The target is a CENP-V/GFA domain-containing protein from Pseudomonadota.

Target sequence: MSQSGGCLCGGVRYLIRGPLGAPVACHCVQCARTSGAFAAMAACRTNELTIQDSGTLAWFQSSETARRGFCARCGGNLFWASEVEDQTYVTAGTLDRPTGLRLAQHIFVASKSDYYELTDSLPQKPEW

Starting minibinder: QPKKRWSELTEEQRRAFREAADASAHDFAMMFLAFFGDAPGDDPEFERVMAEIRERMRRRRAR

Predicted complex (target, then binder):
């Protein structure tokens, strides 16, 4: 079974041929600054992800071991990719709907922005 | 996918986790969640490793 997704303008599309993890809502500062509040992120194996880039995909080296992929044309944040393990997260909002996924938990809640509250009953981790 | 235990990691994978922890708490958390899902239950080796990882992150932030 496979799932697909892409950015708002269609300049970056992808296909995942493998399992996706349940999305995790990350409230850390990086995710807030790249996604506006938090990023709902679902993990897959990098070697099971095929990216179809029309020339608009850009990467930001967010740390020594990871990079974040986004569409430079529309601003869509799509990927967090490890450079030391075969793991990539896709931003769940970029998946074609319906996704069949359910949010599993909130992480980095200790650094959550002050303009919203968490009101669901999902587990909340101060960091992870 | 079945949850894995820390003892099932190769030495190369353990090094990757430590490199991510040195780089950022976020990177470690992403790798941890993708690999383990939730924390293993009663795994004393895991508890010792997590204490080490948290200390490395604490020292890095203090610098």
């Amino acid at each position: 079974m496979s799932q697909s997704g892409g950015c708002l303008c269609g300049g970056v599309r992808y296909l995942i041929r493998g399992p996706l993890g349940a999305p995790v809502a990350c409230h850390c500062v990086q995710c807030a600054r790249t996604s506006g509040a938090f990023a709902a992120m679902a993990a897959c194996r990098t070697n099971e992800l095929t990216i179809q880039d029309s020339g608009t995909l850009a990467w930001f080296q967010s740390s020594e071991t990871a990079r974040r992929g986004f569409c430079a044309r529309c601003g869509g944040n799509l990927f967090w990719a490890s450079e030391v393990e075969d793991q990539t997260y896709v931003t769940a909002g970029t998946l074609d709907r319906p996704t069949g996924l359910r949010l599993a938990q909130h992480i980095f809640v200790a650094s959550k922005s002050d303009y919203y509250e968490l009101t669901d009953s999902l587990p909340q981790k101060p960091e992870w | 996918q079945p949850k894995k235990r820390w003892s099932e990691l190769t030495e190369e994978q353990r090094r990757a986790f430590r490199e991510a922890a040195d780089a950022s708490a976020h990177d470690f958390a992403m790798m941890f969640l993708a690999f383990f899902g939730d924390a293993p239950g009663d795994d004393p080796e895991f508890e010792r490793v997590m204490a080490e990882i948290r200390e490395r992150m604490r020292r890095r932030r203090a610098r």

All structures and binding outcomes described here are computed, not measured.

Round 1 makes the replacements H26→L, D27→E and M30→F in the binder's second helix, and the variant ranks lower than the starting design. Originally, H26 lies against target C28, W80 and F108 and hydrogen-bonds to R68. Binder D27 hydrogen-bonds to the target's S63 and T65, while M30 nestles among target M41, W80 and Y89. The variant cannot be placed reliably, so the fate of these contacts is unknown.

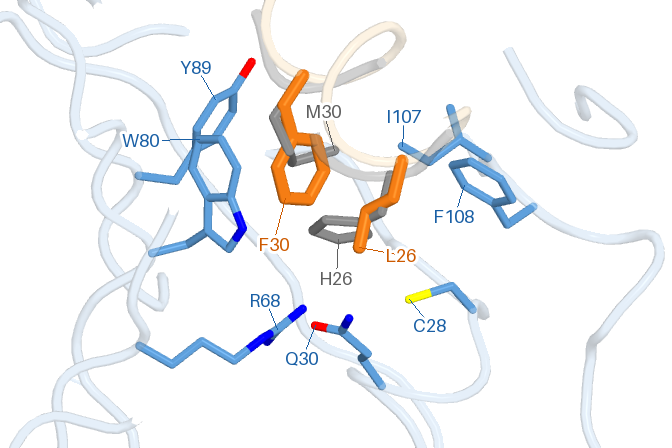
M30→F and H26→L near target C28, R68, W80 and Y89, with old side chains gray, new ones orange and target residues blue. The close-ups each come from a single predicted structure, whose polar contacts are dashed; the description keeps to bonds found in a majority of the models.

Round 2 tries F28→Y, M30→P, L33→F and D38→Y on the starting design, and predicted affinity decreases sharply. Binder F28 had rested on target W128 and L33 on target I107, while loop residue D38 only grazed the surface. No dependable binding mode emerges. Proline lacks a backbone amide hydrogen and may distort the second helix, though its effect is not isolated.

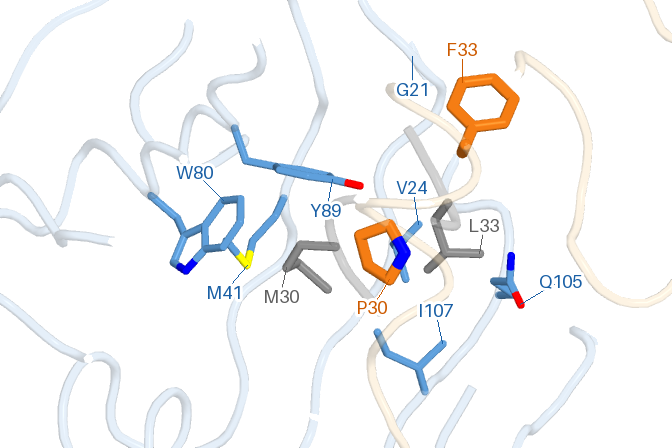
M30→P and L33→F, laid onto the earlier design's pose beside target M41, W80, Y89 and I107.

In round 3, Q1→M, A16→Q, H26→L and D27→E come out far behind in the prediction. The binder's terminal Q1 had little contact, and A16 in the first helix sat against target V84. The variant's position is uncertain. Its overlap with round 1 casts suspicion on L26 and E27 without distinguishing between them.

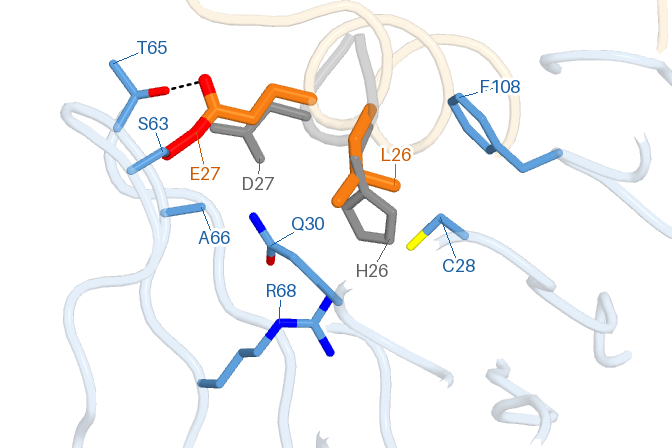
H26→L and D27→E with target C28, S63, T65 and R68.

Round 4 combines H26→V, A29→W and F32→V in the second helix and is predicted to improve binding. V26 keeps the contacts with target C28 and F108 but gives up W80 and the hydrogen bond to R68, suggesting that this bond is dispensable. W29 meets target F108 and W128, as alanine did, and V32 loses the phenylalanine's contact with W128. These contacts do not single out a cause, and all three replacements pass into the best design so far.

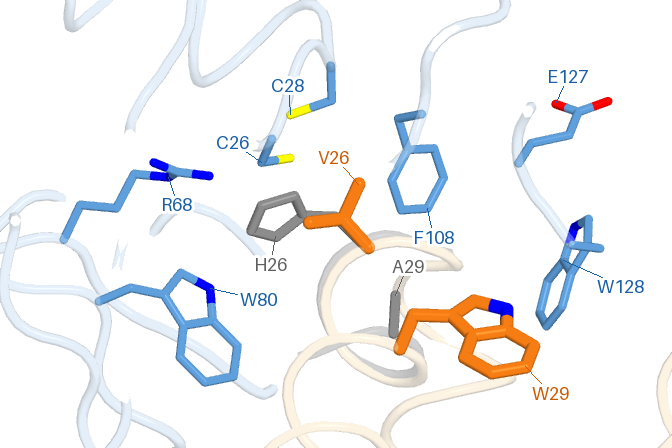
H26→V and A29→W beside target C28, R68, F108 and W128.

With A16→K, E19→Q, V26→T and D27→E, round 5 ranks far lower than that design. In the first helix, K16 adds a hydrogen bond to the backbone of target V84 and Q19 settles against target T65, which binder A23 no longer touches. T26 and E27 retain their predecessors' partners, so the contacts explain little. Possible costs are threonine's hydroxyl beside nonpolar target C28 and F108, and strain in fitting a longer glutamate to the aspartate's hydrogen bonds.

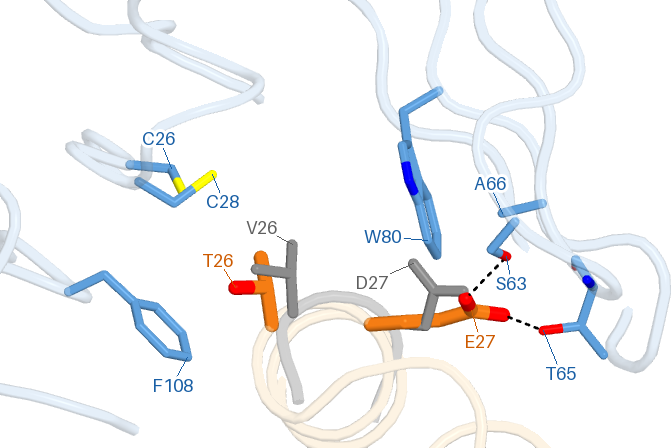
D27→E and V26→T among target C28, S63, T65, W80 and F108.

Round 6 introduces A20→H, V26→Y, D27→L and F28→L, which are predicted to impair binding severely. Binder A20 had only brushed target T65, whereas the other three were firmly in the interface. No trustworthy complex is obtained. Leucine cannot reproduce D27's hydrogen bonds to the target hydroxyls, and tyrosine may be too bulky for valine's place beside target C28 and F108.

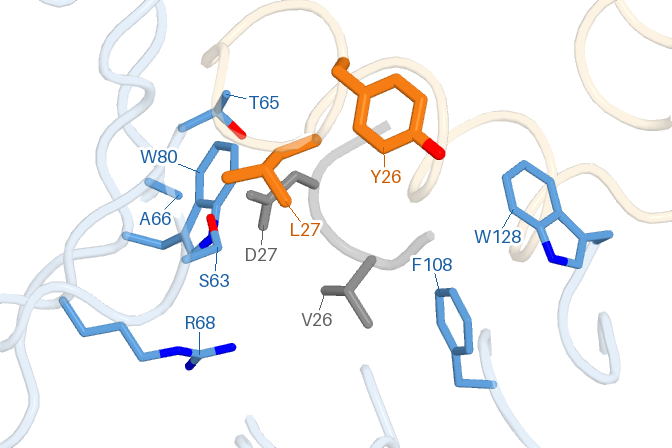
D27→L and V26→Y, superimposed on the earlier design's pose with target S63, T65, W80 and F108.

Round 7 brings V26→H, L33→Q, F35→L and P40→D, and predicted affinity decreases greatly. L33 had lain against target V24 and I107; glutamine keeps V24 but trades I107 for hydrogen bonds to target Q105 and W128. Binder H26 returns without its original bond to target R68, and positions 35 and 40 remain peripheral. Elsewhere, D27's bond to target T65 gives way to one with W80, and binder M50 leaves target W128. New hydrogen bonds may not repay lost hydrophobic contact, since polar groups must shed water to form them.

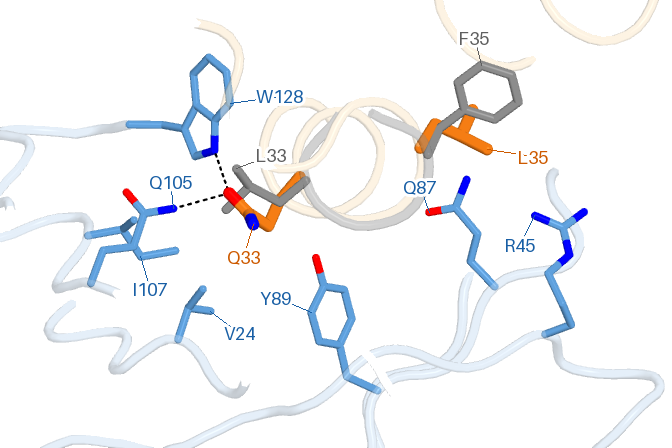
L33→Q and F35→L with target V24, Q87, Q105, I107 and W128.

The round 8 variant, carrying Q13→F, A16→I, F28→A and M31→Q, ranks much lower. Binder Q13 and A16 had faced target E85 and V84, and M31 had spread across target V84, E85 and Q87. The new arrangement is unresolved. Removing the ring that met target W128 and making position 31 polar could both reduce the nonpolar surface buried.

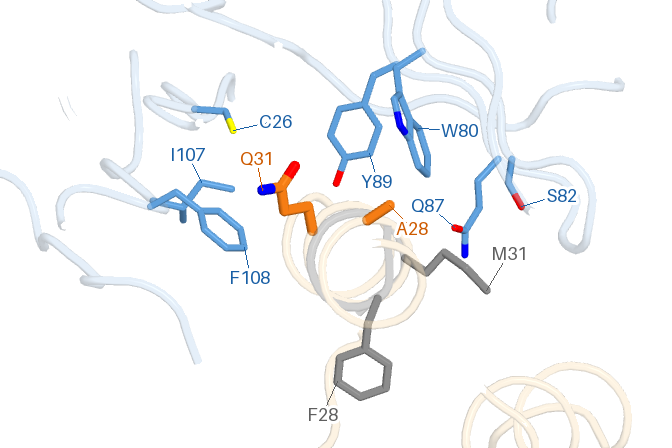
M31→Q and F28→A, overlaid on the earlier design's pose near target W80, S82, Q87 and F108.

Round 9 tests A23→S and F35→Y, leaving predicted affinity essentially unchanged. Where A23 in the first helix simply touched target T65, serine also hydrogen-bonds to S63, T65 and the backbone of E64. Y35 skims target Q87 as phenylalanine did, and binder R61 regains a salt bridge with target E127. The added polar contacts may merely replace interactions with water. The round 4 design remains the best design so far.

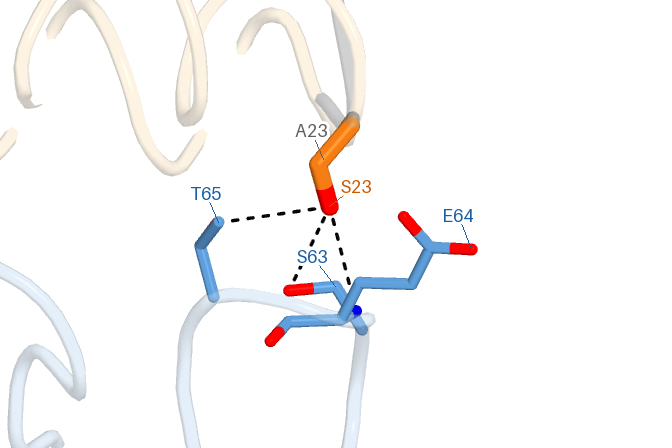
A23→S beside target S63, E64 and T65.

Round 10 applies A23→N, D27→V, W29→R and M31→Y and falls far behind in the prediction. With no credible placement of the variant, only the old contacts offer guidance. Valine cannot accept D27's hydrogen bonds from target S63 and T65, arginine brings charge where W29 met target F108 and W128, and tyrosine is more rigid than the methionine that lay along target V84, E85 and Q87.

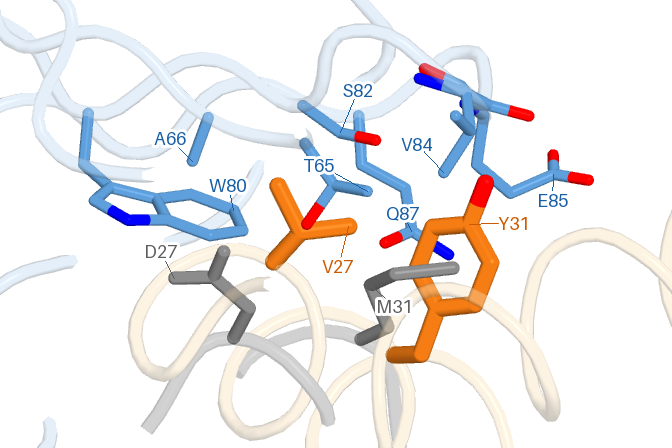
M31→Y and D27→V, set onto the earlier design's pose with target T65, W80, V84 and Q87.

In round 11 the replacements are E12→L, E19→Q, W29→A and L33→V, and predicted affinity increases. A29 still touches target F108 and W128, so the tryptophan appears unnecessary, and V33 preserves leucine's contacts with target V24 and I107. Q19 closes on target V84, while L12 has no lasting partner. Binder D38 now engages target Q105 and K125 and F35 reaches target E85, although M31 loses target V84 and Q87. Smaller side chains may let the second helix and its following loop settle differently. All four replacements are carried forward.

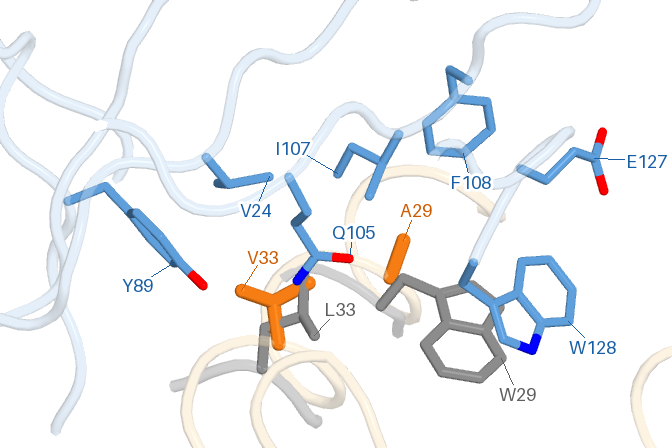
W29→A and L33→V against target V24, I107, F108 and W128.

Round 12, with D27→E, F28→A, M30→V and V33→H, is predicted to impair binding heavily. The modelled complex is too uncertain to read. Valine probably lacks methionine's reach toward target M41, W80 and Y89, and histidine puts a polar ring where V33 met target V24 and I107. The lengthened acid at 27 and the missing ring at 28 may add to the cost.

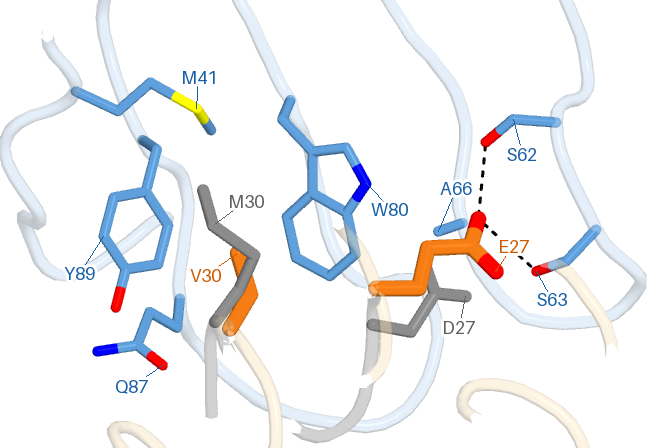
D27→E and M30→V near target M41, S63, W80 and Y89.

Round 13 changes the same positions through D27→F, F28→L, M30→T and V33→F, and it ranks far lower than the best design so far. Again, no binding geometry is well supported. The carboxylate that served target S63 and T65 disappears, and a short polar residue replaces the methionine beside target W80 and Y89; either could matter.

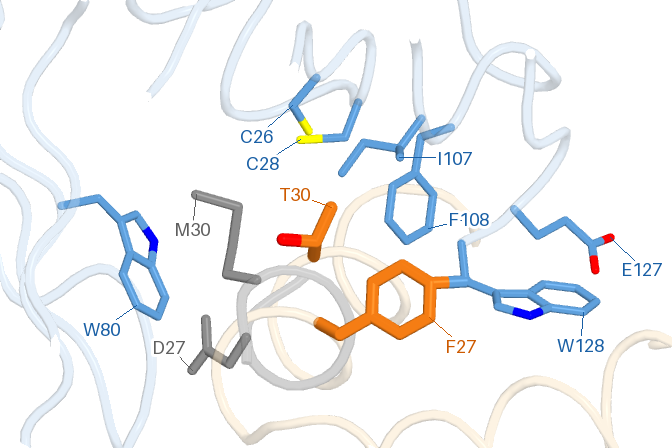
D27→F and M30→T with target W80, I107, F108 and W128.

Round 14 pairs A23→E with D38→T and comes out ahead in the prediction. Alanine touched only target T65, but glutamate extends along S63, E64 and T65 and hydrogen-bonds to the E64 backbone. In the binder's loop, T38 keeps the contact with target Q105 and the backbone hydrogen bond to K125, and adds target A104. Binder Q13 also gains a hydrogen bond to target E85, and M31 recovers target V84. Broader contact with the target's loops plausibly explains the gain, and both replacements are kept.

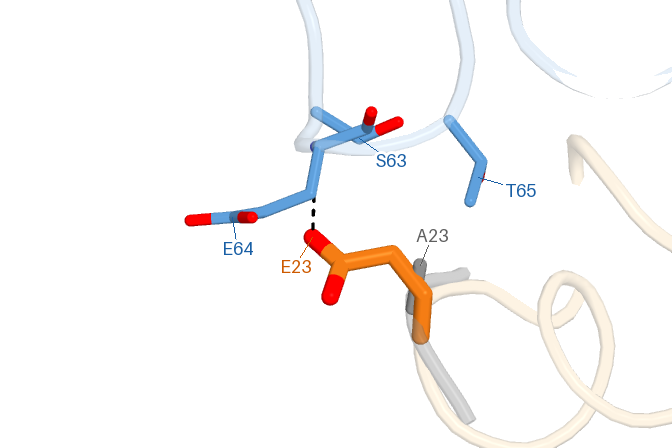
A23→E alongside target S63, E64 and T65.

For E23→F, A34→E and M50→Y in round 15, predicted affinity decreases steeply. Binder A34 had fitted against target Q87 and Y89, and M50 in the third helix against target W128. The variant finds no convincing seat on the target. Glutamate may crowd the space alanine occupied, while the phenylalanine side chain at 23 cannot hydrogen-bond to the target's E64 backbone.

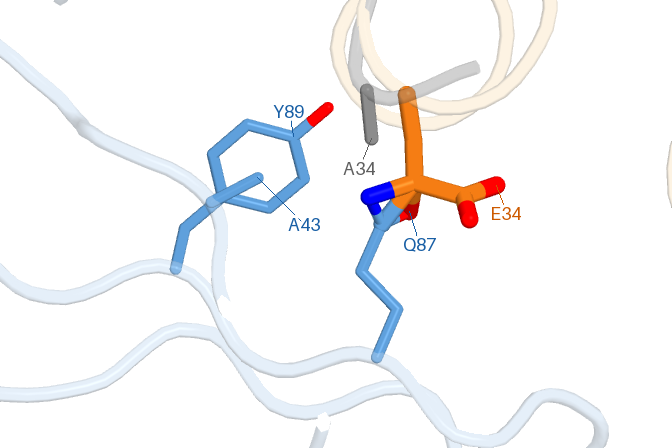
A34→E near target A43, Q87 and Y89.

Round 16 makes the replacements A16→G, Q19→D, M57→L and R61→H, and the result ranks lower. The shorter G16 and D19 scarcely reach their former target partners, V84 and T65. In the third helix, L57 maintains contact with target W128, but H61 loses the salt bridge to target E127. Binder G37 also drops its backbone hydrogen bond to target Q105. Several small losses at the rim seem to add up.

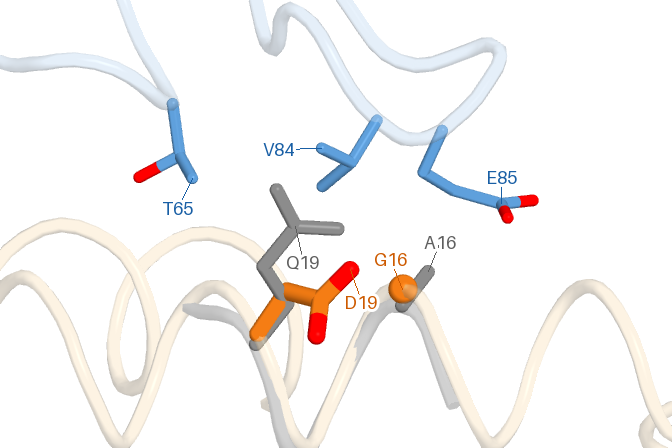
A16→G and Q19→D with target T65, V84 and E85.

The best design overall is that of round 14, which ranks far higher than the start and has a confidently predicted interface. It carries E12→L, E19→Q, A23→E, H26→V, F32→V, L33→V and D38→T.

Final sequence: QPKKRWSELTELQRRAFRQAADESAVDFAMMVVAFFGTAPGDDPEFERVMAEIRERMRRRRAR

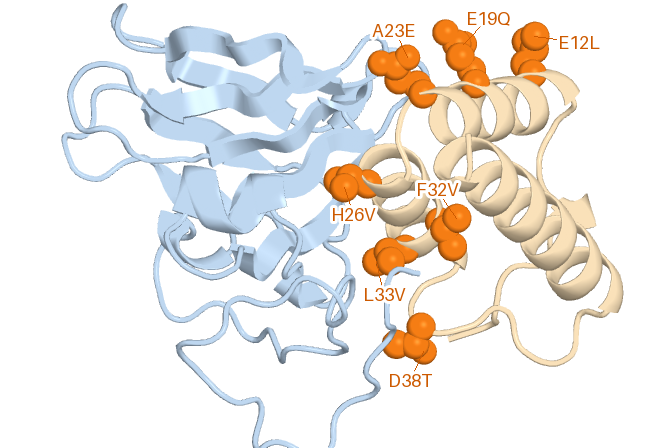
The final complex, with the target pale blue, the binder pale orange and side chains that differ from the start as orange spheres.

The predictions favor a binder whose second helix presents a mostly nonpolar face with one short acid, D27, bonded to target S63 and T65. Flexible methionines suit position 30, against target M41, W80 and Y89, and position 31, along target V84, E85 and Q87. Compact side chains serve elsewhere: valine at 26 for target C28 and F108, valine at 33 for target V24 and I107, and alanine at 25, 29 and 34. Binder F28 joins M50, I53, R54 and M57 of the third helix around target W128.

At the rim, the favored design reaches target S63 to T65 with E23, target A104, Q105 and K125 with T38, and target E127 with R61. The predictions argue against replacing binder D27, even with glutamate, against altering F28, M30 or M31, and against polar or bulky residues at 33 and 34. Because every round changes several residues, these preferences are inferred from combinations. Extra hydrogen bonds alone do not ensure higher predicted affinity.